Researcher: How can an antibody grip a site that combines uncharged strand surface, a loop tryptophan and helices rich in lysine and arginine? The target is a Clostridium ATP synthase delta/epsilon chain alpha-helix domain-containing protein.

Target: MSSTFKMQIITPEKTAFDGDIQSITVQTGEGYIELMARHESILLKTLPTIAKVILGDGTKAEYFISGGIAKFEGNELKLCVGALETKEDIDLGRAKEAKDRAEKRLKESNWNEKRAQAALQRSILRIRLKEQ

Starting Fv: VH: EVQLVESGGGLIQPGGSLRLSCAASGLWVFLSYMSWVRQAPGKGLEWVSVIDTDGNTSYADSVKGRFTISRDNSKNTLYLQMNSLRAEDTAVYYCARDKDDGDSWGQGTLVTVSS VL: DIQMTQSPSSLSASVGDRVTITCQASQDIGDSLNWYQQKPGKAPKLLIYDATHLETGVPSRFSGSGSGTDFTFTISSLQPEDIATYYCQQDHRLPLTFGQGTRLEIK

Here is the predicted structure of the unmutated complex.
Amino acid sequence: MSSTFKMQIITPEKTAFDGDIQSITVQTGEGYIELMARHESILLKTLPTIAKVILGDGTKAEYFISGGIAKFEGNELKLCVGALETKEDIDLGRAKEAKDRAEKRLKESNWNEKRAQAALQRSILRIRLKEQ
Amino acid sequence: EVQLVESGGGLIQPGGSLRLSCAASGLWVFLSYMSWVRQAPGKGLEWVSVIDTDGNTSYADSVKGRFTISRDNSKNTLYLQMNSLRAEDTAVYYCARDKDDGDSWGQGTLVTVSS
Amino acid sequence: DIQMTQSPSSLSASVGDRVTITCQASQDIGDSLNWYQQKPGKAPKLLIYDATHLETGVPSRFSGSGSGTDFTFTISSLQPEDIATYYCQQDHRLPLTFGQGTRLEIK
Repeated sequence: MSSTFKMQIITPEKTAFDGDIQSITVQTGEGYIELMARHESILLKTLPTIAKVILGDGTKAEYFISGGIAKFEGNELKLCVGALETKEDIDLGRAKEAKDRAEKRLKESNWNEKRAQAALQRSILRIRLKEQ
Repeated sequence: EVQLVESGGGLIQPGGSLRLSCAASGLWVFLSYMSWVRQAPGKGLEWVSVIDTDGNTSYADSVKGRFTISRDNSKNTLYLQMNSLRAEDTAVYYCARDKDDGDSWGQGTLVTVSS
Repeated sequence: DIQMTQSPSSLSASVGDRVTITCQASQDIGDSLNWYQQKPGKAPKLLIYDATHLETGVPSRFSGSGSGTDFTFTISSLQPEDIATYYCQQDHRLPLTFGQGTRLEIK
């Protein structure tokens, strides 16, 4: 039996996840990190990604998470993110429209090219989760 | 529900200082491009400043060197420190989330700079 | 800096009229042009983004067109609740700049 730890994923609107899990993989500026029970204390900025979770019962789940902050301390993980979405939460049509808009802005030169690239990345991740 | 609530406006003499606050709920300030926009009485809108998600800041020339935008992520609050205030800084000051993060505006706080 | 020039500065129209407001940028901004509505005593509200895209929840009587330097905002059939001042705003380059506004009144 794999050890578990408590995870909360908090959006501005609500606590979107609250439960015990075996592991979660998230993306950081330095690459992917897997957080497991008794991981050392860490505070880090997370990037948008398809987070891979092994739930307490060993079931695998995948969520789109937008960027945020992760704090692991005392065998507990708190993730404050902009959004948490399952495959069922995602509207493929809207995600494709968001992708097309981001691509157009990159070609037309915008005051913040970095944010247009970030919007593109989020839309690609949503489409990927929805279509897999 | 998204809410942005400005505070800290008031009457101040020229050369004085004020700090405006914008308390946010329903959004994370640190994940948003946040701006201050002002409107002099009976006049149009004027962009003042922006802070991006990395904390980089930019200012209108009219306020550069006198105003400082900042945030406190633990309080989910945006700030505008206004120093060396002038009569032409008299305006309603709005905090606003950039449209690309979702259009949201507070109701504004009035700053009056007068002797 | 990119200057935004709106025309007209004020406008009176009857309920049901088609209303047109124009906005000209001092240099090419592609489609990086937004339209805001500000009702008396209220904060601005986004209606149209990226020149032509209707914001969620905005009635379909509002529309935008144009690219480059010349942009148009249209209300196809004016309603009493459309009394407001309308602003164009470019977000192509900092500093972000607004037009001077168009005050719309009902005859």

Modeller: Nothing here is assayed; all structures and binding effects are model predictions. Numbering is sequential along each chain. Binder residues are marked heavy or light; the rest are the target's.

Researcher: Heavy F30 rests against G68 and I69. Should we expect improvement from F to L at position 30?

Modeller: No, expect a large decline, with no reliable bound structure. Glycine leaves backbone exposed, which a flat ring probably covers better than leucine.

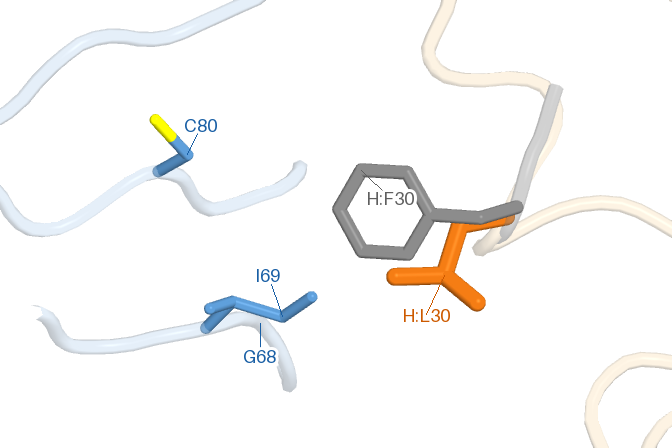
F to L at heavy position 30 near target G68, I69 and C80, with the old side chain gray, the new orange and the target blue. Throughout, dashed lines are the polar contacts of just the one model drawn; some don't hold up in repeat predictions, and the text doesn't count them.

Researcher: Heavy L27 grazes P12, heavy Y33 contacts W111 and R115, and heavy D54 pairs with K45 and K114. Do L to F at 27, Y to H at 33 and D to N at 54 weaken or strengthen binding?

Modeller: They greatly weaken predicted binding, leaving placement uncertain. The smaller ring at 33 and the lost charge are both suspects.

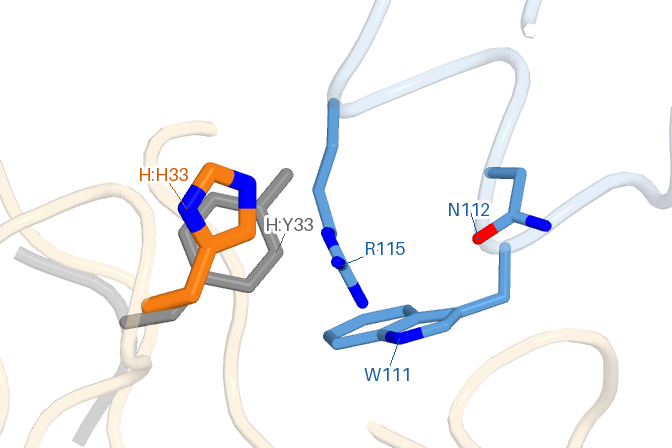
Y to H at heavy position 33, near W111, N112 and R115.

Researcher: Light Y49, in the framework, leans on R101. Does Y to R at position 49 make the binder less effective?

Modeller: Yes, less effective in the prediction. The arginine sits near R105, suggesting charge repulsion.

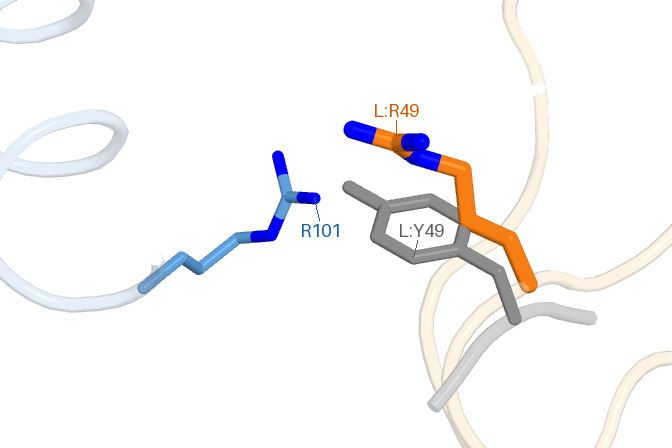
Y to R at light position 49, near R101.

Researcher: Heavy Y33 contacts W111 and R115, heavy D98 pairs with R115, and light S32 brushes N110. Would Y to D at 33, D to T at 98 and S to N at 32 make a stronger or weaker candidate?

Modeller: Much weaker, it seems, with no dependable complex predicted. Removing both a ring and an acid around R115 may be responsible.

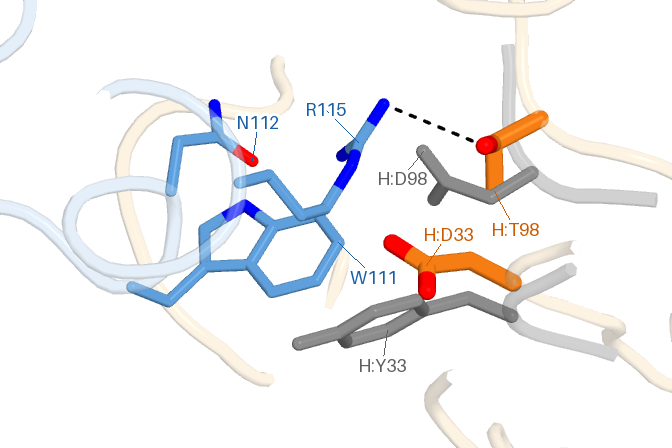
Y to D at heavy position 33 and D to T at heavy 98, near W111, N112 and R115.

Researcher: Heavy D54 forms salt bridges with K45 and K114, heavy D98 with R115, and light D50 with R101. Does combining D to P at 54, D to E at 98 and D to R at 50 outperform the current lead?

Modeller: No, it is predicted to underperform badly, without a settled binding mode. Removing one negative charge and reversing another probably suits this basic surface poorly.

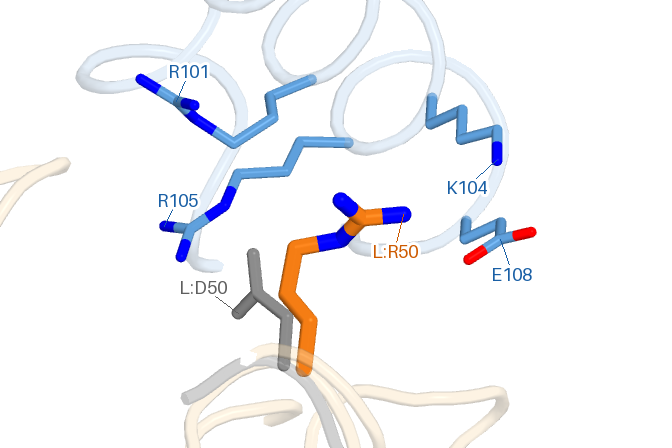
D to R at light position 50, near R101, K104, R105 and E108.

Researcher: Heavy D101 skims R115, light Y49 meets R101, and light L96 meets W111. How do D to E at 101, Y to N at 49 and L to P at 96 look?

Modeller: Very poor; predicted binding deteriorates and no trustworthy arrangement emerges. Lost packing or a proline-distorted loop could contribute.

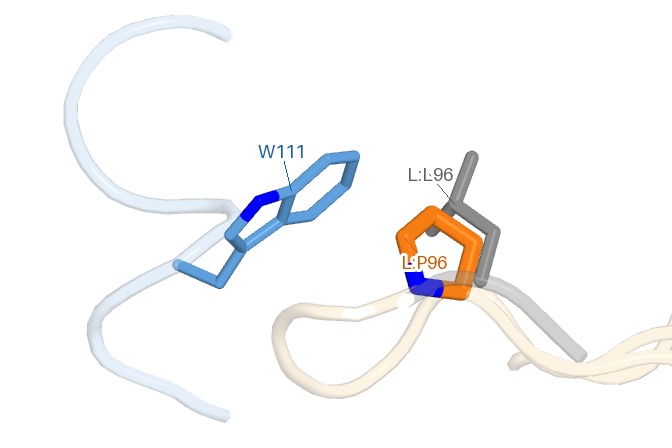
L to P at light position 96, near W111.

Researcher: Heavy N56 and light G30 lack stable contacts, while light S32 brushes N110. Should we expect improvement from N to D at 56, G to S at 30 and S to Y at 32?

Modeller: Yes, improvement is expected, and this becomes the current lead. Heavy D56 pairs with K114, and light S30 hydrogen-bonds to K104 and E108. Light Y32 lies against R105, E108 and N110, hydrogen-bonding to E108. Any of these newly engaged positions could help.

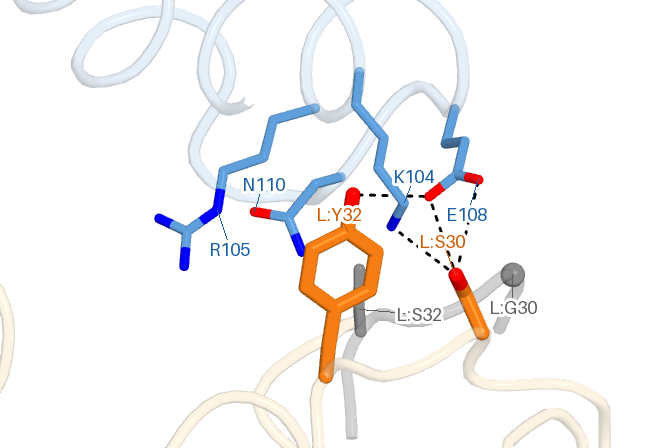
S to Y at light position 32 and G to S at light 30, near K104, R105, E108 and N110.

Researcher: Light R93 now hydrogen-bonds to the S109 backbone. Does R to S at position 93 weaken or strengthen binding?

Modeller: It strengthens predicted binding and is kept. Serine only grazes W111, but light Y32 and light D91 gain contacts with N112, while some heavy-chain contacts go. Shedding positive charge or letting the loop resettle may explain it.

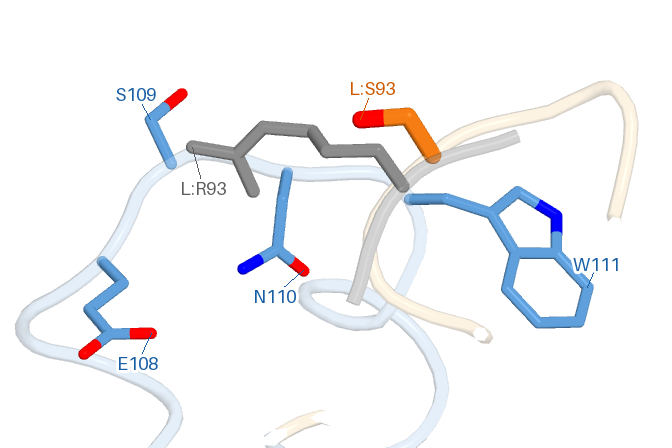
R to S at light position 93, near E108, S109, N110 and W111.

Researcher: Light H92 rests on N110. Does H to E at position 92 make the binder less effective?

Modeller: Yes, far less, by prediction. Glutamate makes a backbone hydrogen bond with W111, but the N110 packing and those new N112 contacts disappear. It may unsettle the fit against this target loop.

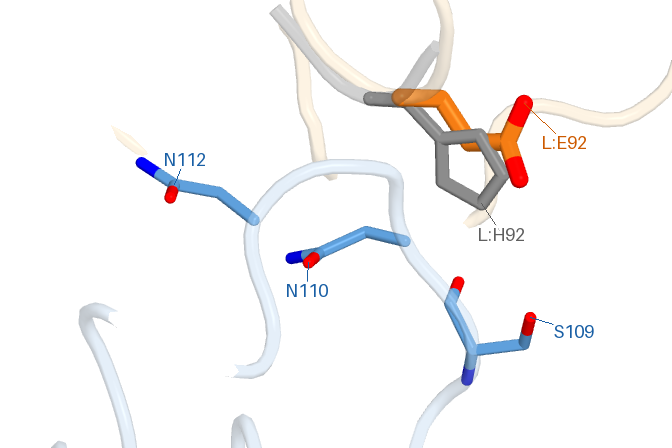
H to E at light position 92, near S109, N110 and N112.

Researcher: Heavy L27 grazes P12, while light S30 and light Y32 hydrogen-bond to E108, the latter also to N110. Would L to W at 27, S to R at 30 and Y to F at 32 be stronger or weaker?

Modeller: Weaker, the prediction suggests. Tryptophan contacts P12 and arginine pairs with E108, but phenylalanine lacks tyrosine's hydrogen bonds, and heavy W28 loses its bond to V81. The losses may outweigh the gains.

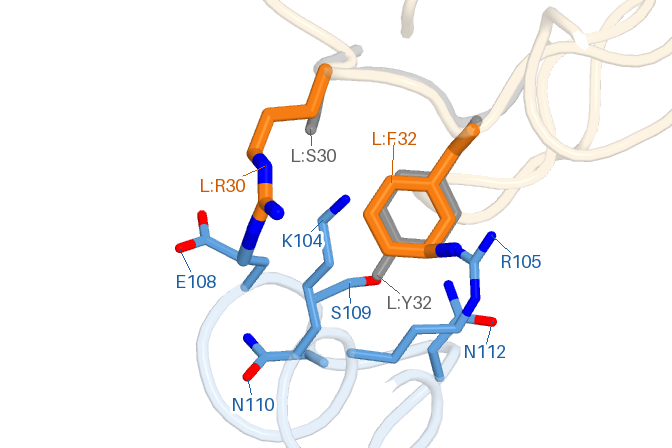
Y to F at light position 32 and S to R at light 30, near R105, E108, N110 and N112.

Researcher: Heavy Y33 still contacts W111 and R115. Does Y to L at position 33 outperform the current lead?

Modeller: No, it is predicted to fall far short. Leucine touches both residues, but heavy D100 loses its R101 salt bridge and heavy K99 nears the like-charged R115. An aromatic ring probably fits tryptophan and arginine better.

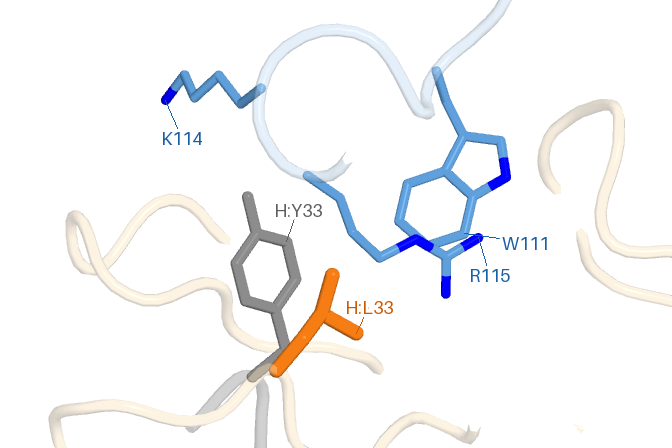
Y to L at heavy position 33, near W111, K114 and R115.

Researcher: Heavy S32 and heavy S58 make no lasting contact, and light D91 bonds through its backbone to N112. How do S to N at 32, S to Y at 58 and D to Y at 91 look?

Modeller: Promising: predicted binding improves, and all three changes carry forward. Heavy Y58 meets W111, though light L96 leaves it. Light Y91 keeps the backbone bond and hydrogen-bonds to R105. Heavy N32 remains unengaged, so the tyrosines seem likelier contributors, but this round isolates neither.

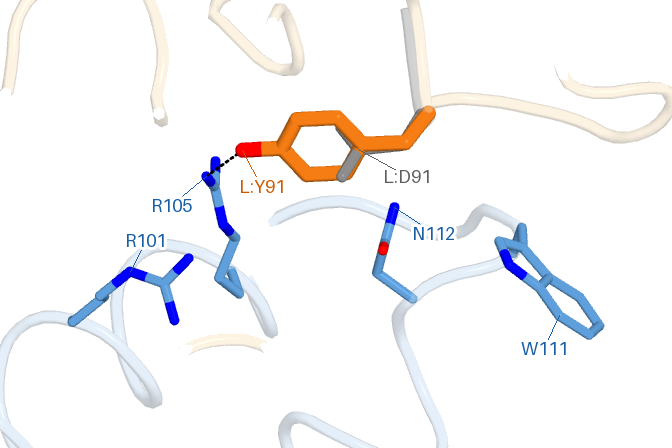
D to Y at light position 91, near R101, R105, W111 and N112.

Researcher: Heavy W28 covers I10, T11, P12 and C80 and bonds to the V81 backbone. Heavy Y33 contacts W111 and R115, and light H92 contacts N110 and W111. Should we expect improvement from W to L at 28, Y to E at 33 and H to T at 92?

Modeller: No, expect a steep decline. Leucine reaches only V81, glutamate pairs with R115 but loses W111, and threonine keeps only the backbone bond to W111. The new salt bridge apparently cannot replace so much ring packing.

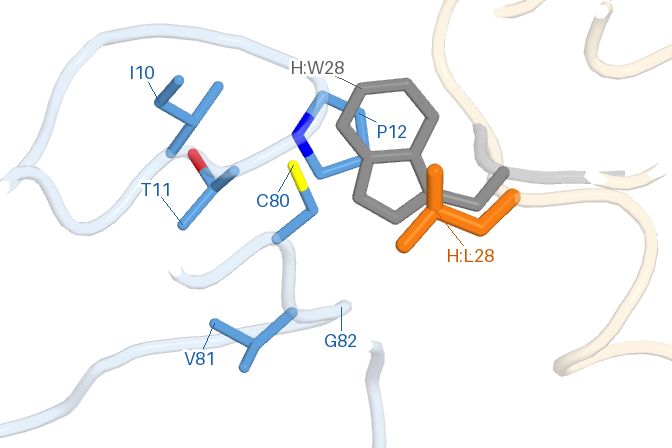
W to L at heavy position 28, near I10, T11, P12, C80 and V81.

Researcher: Heavy L31 covers G67, G68 and V81, heavy D100 pairs with R101, and light H92 contacts N110 and W111. Do L to M at 31, D to Y at 100 and H to N at 92 weaken or strengthen binding?

Modeller: They weaken modelled binding. Methionine trades G68 for G82, asparagine preserves histidine's contacts, and tyrosine lies against R101, R115 and A119. The lost salt bridge is one plausible cause.

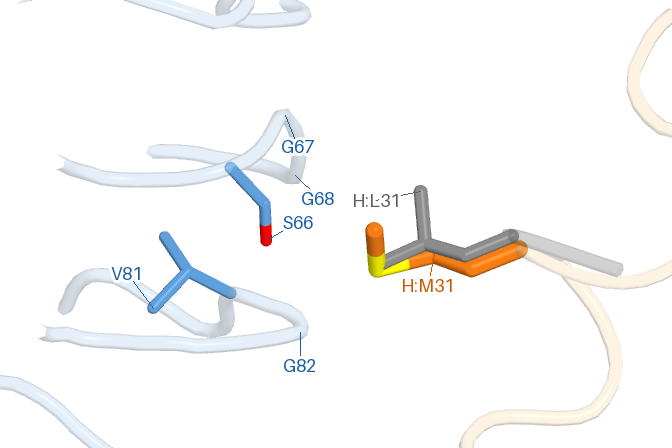
L to M at heavy position 31, near G67, G68, V81 and G82.

Researcher: Heavy L27 only skims P12. Does L to E at position 27 make the binder less effective?

Modeller: Yes, a large loss is predicted. Glutamate also skims P12, and heavy D100 loses R101. The local contacts don't explain so large an effect.

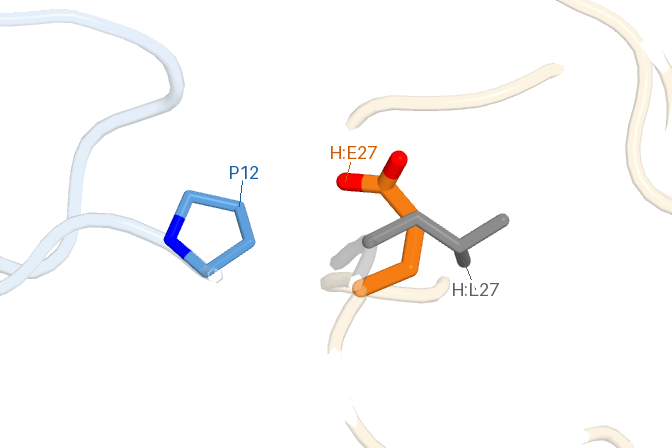
L to E at heavy position 27, near P12.

Researcher: Heavy L27 grazes P12, heavy D52 pairs with K114, and light Y91 hydrogen-bonds to R105 and N112. Would L to W at 27, D to E at 52 and Y to W at 91 be stronger or weaker?

Modeller: Far weaker, as computed. Heavy W27 reaches C80 and light W91 contacts R105, N112 and R115, but the R105 hydrogen bond goes, and heavy E52 makes no salt bridge. Heavy Y33 also loses W111, so the added bulk may shift the interface.

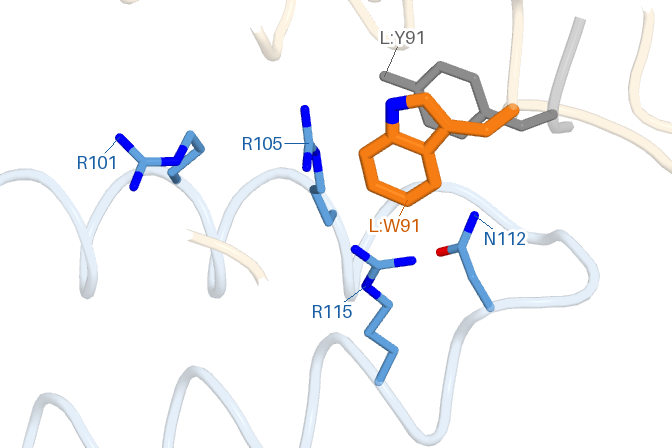
Y to W at light position 91, near R101, R105, N112 and R115.

Researcher: Which design comes out best?

Modeller: The one carrying heavy N32, D56 and Y58 with light S30, Y32, Y91 and S93. It is predicted to bind far better than the start, with a confidently modelled interface.

Final Fv: VH: EVQLVESGGGLIQPGGSLRLSCAASGLWVFLNYMSWVRQAPGKGLEWVSVIDTDGDTYYADSVKGRFTISRDNSKNTLYLQMNSLRAEDTAVYYCARDKDDGDSWGQGTLVTVSS VL: DIQMTQSPSSLSASVGDRVTITCQASQDISDYLNWYQQKPGKAPKLLIYDATHLETGVPSRFSGSGSGTDFTFTISSLQPEDIATYYCQQYHSLPLTFGQGTRLEIK

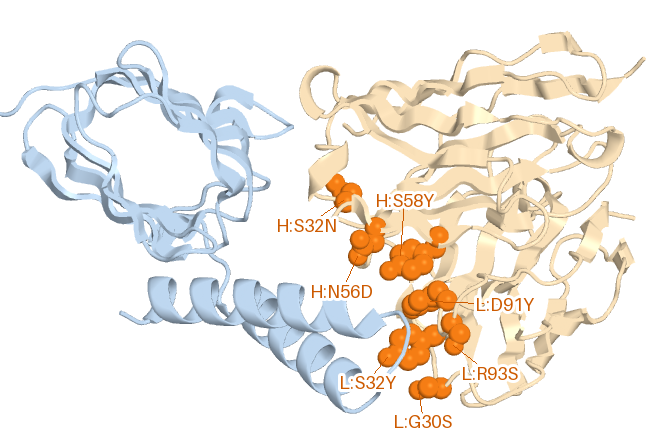
The final complex, with the target pale blue, the binder pale orange and changed side chains as orange spheres.

Researcher: What does this target want from a binder?

Modeller: The predictions favor heavy W28, F30 and L31 as a hydrophobic cover for the strands, and heavy Y33 and Y58 as rings against W111. They favor aspartates facing the basic residues, at heavy 52, 54, 56, 98 and 100 and light 31 and 50. Along the stretch from R105 to N112, they favor hydrogen-bonding tyrosines at light 32 and 91, histidine at light 92 and a small serine at light 93, though several preferences rest on combined changes.

They disfavor replacing the interface rings with leucine, placing arginine near R101 and R105, and adding acid indiscriminately: despite the target's basic face, glutamate at heavy 27 or light 92 sharply lowers predicted binding.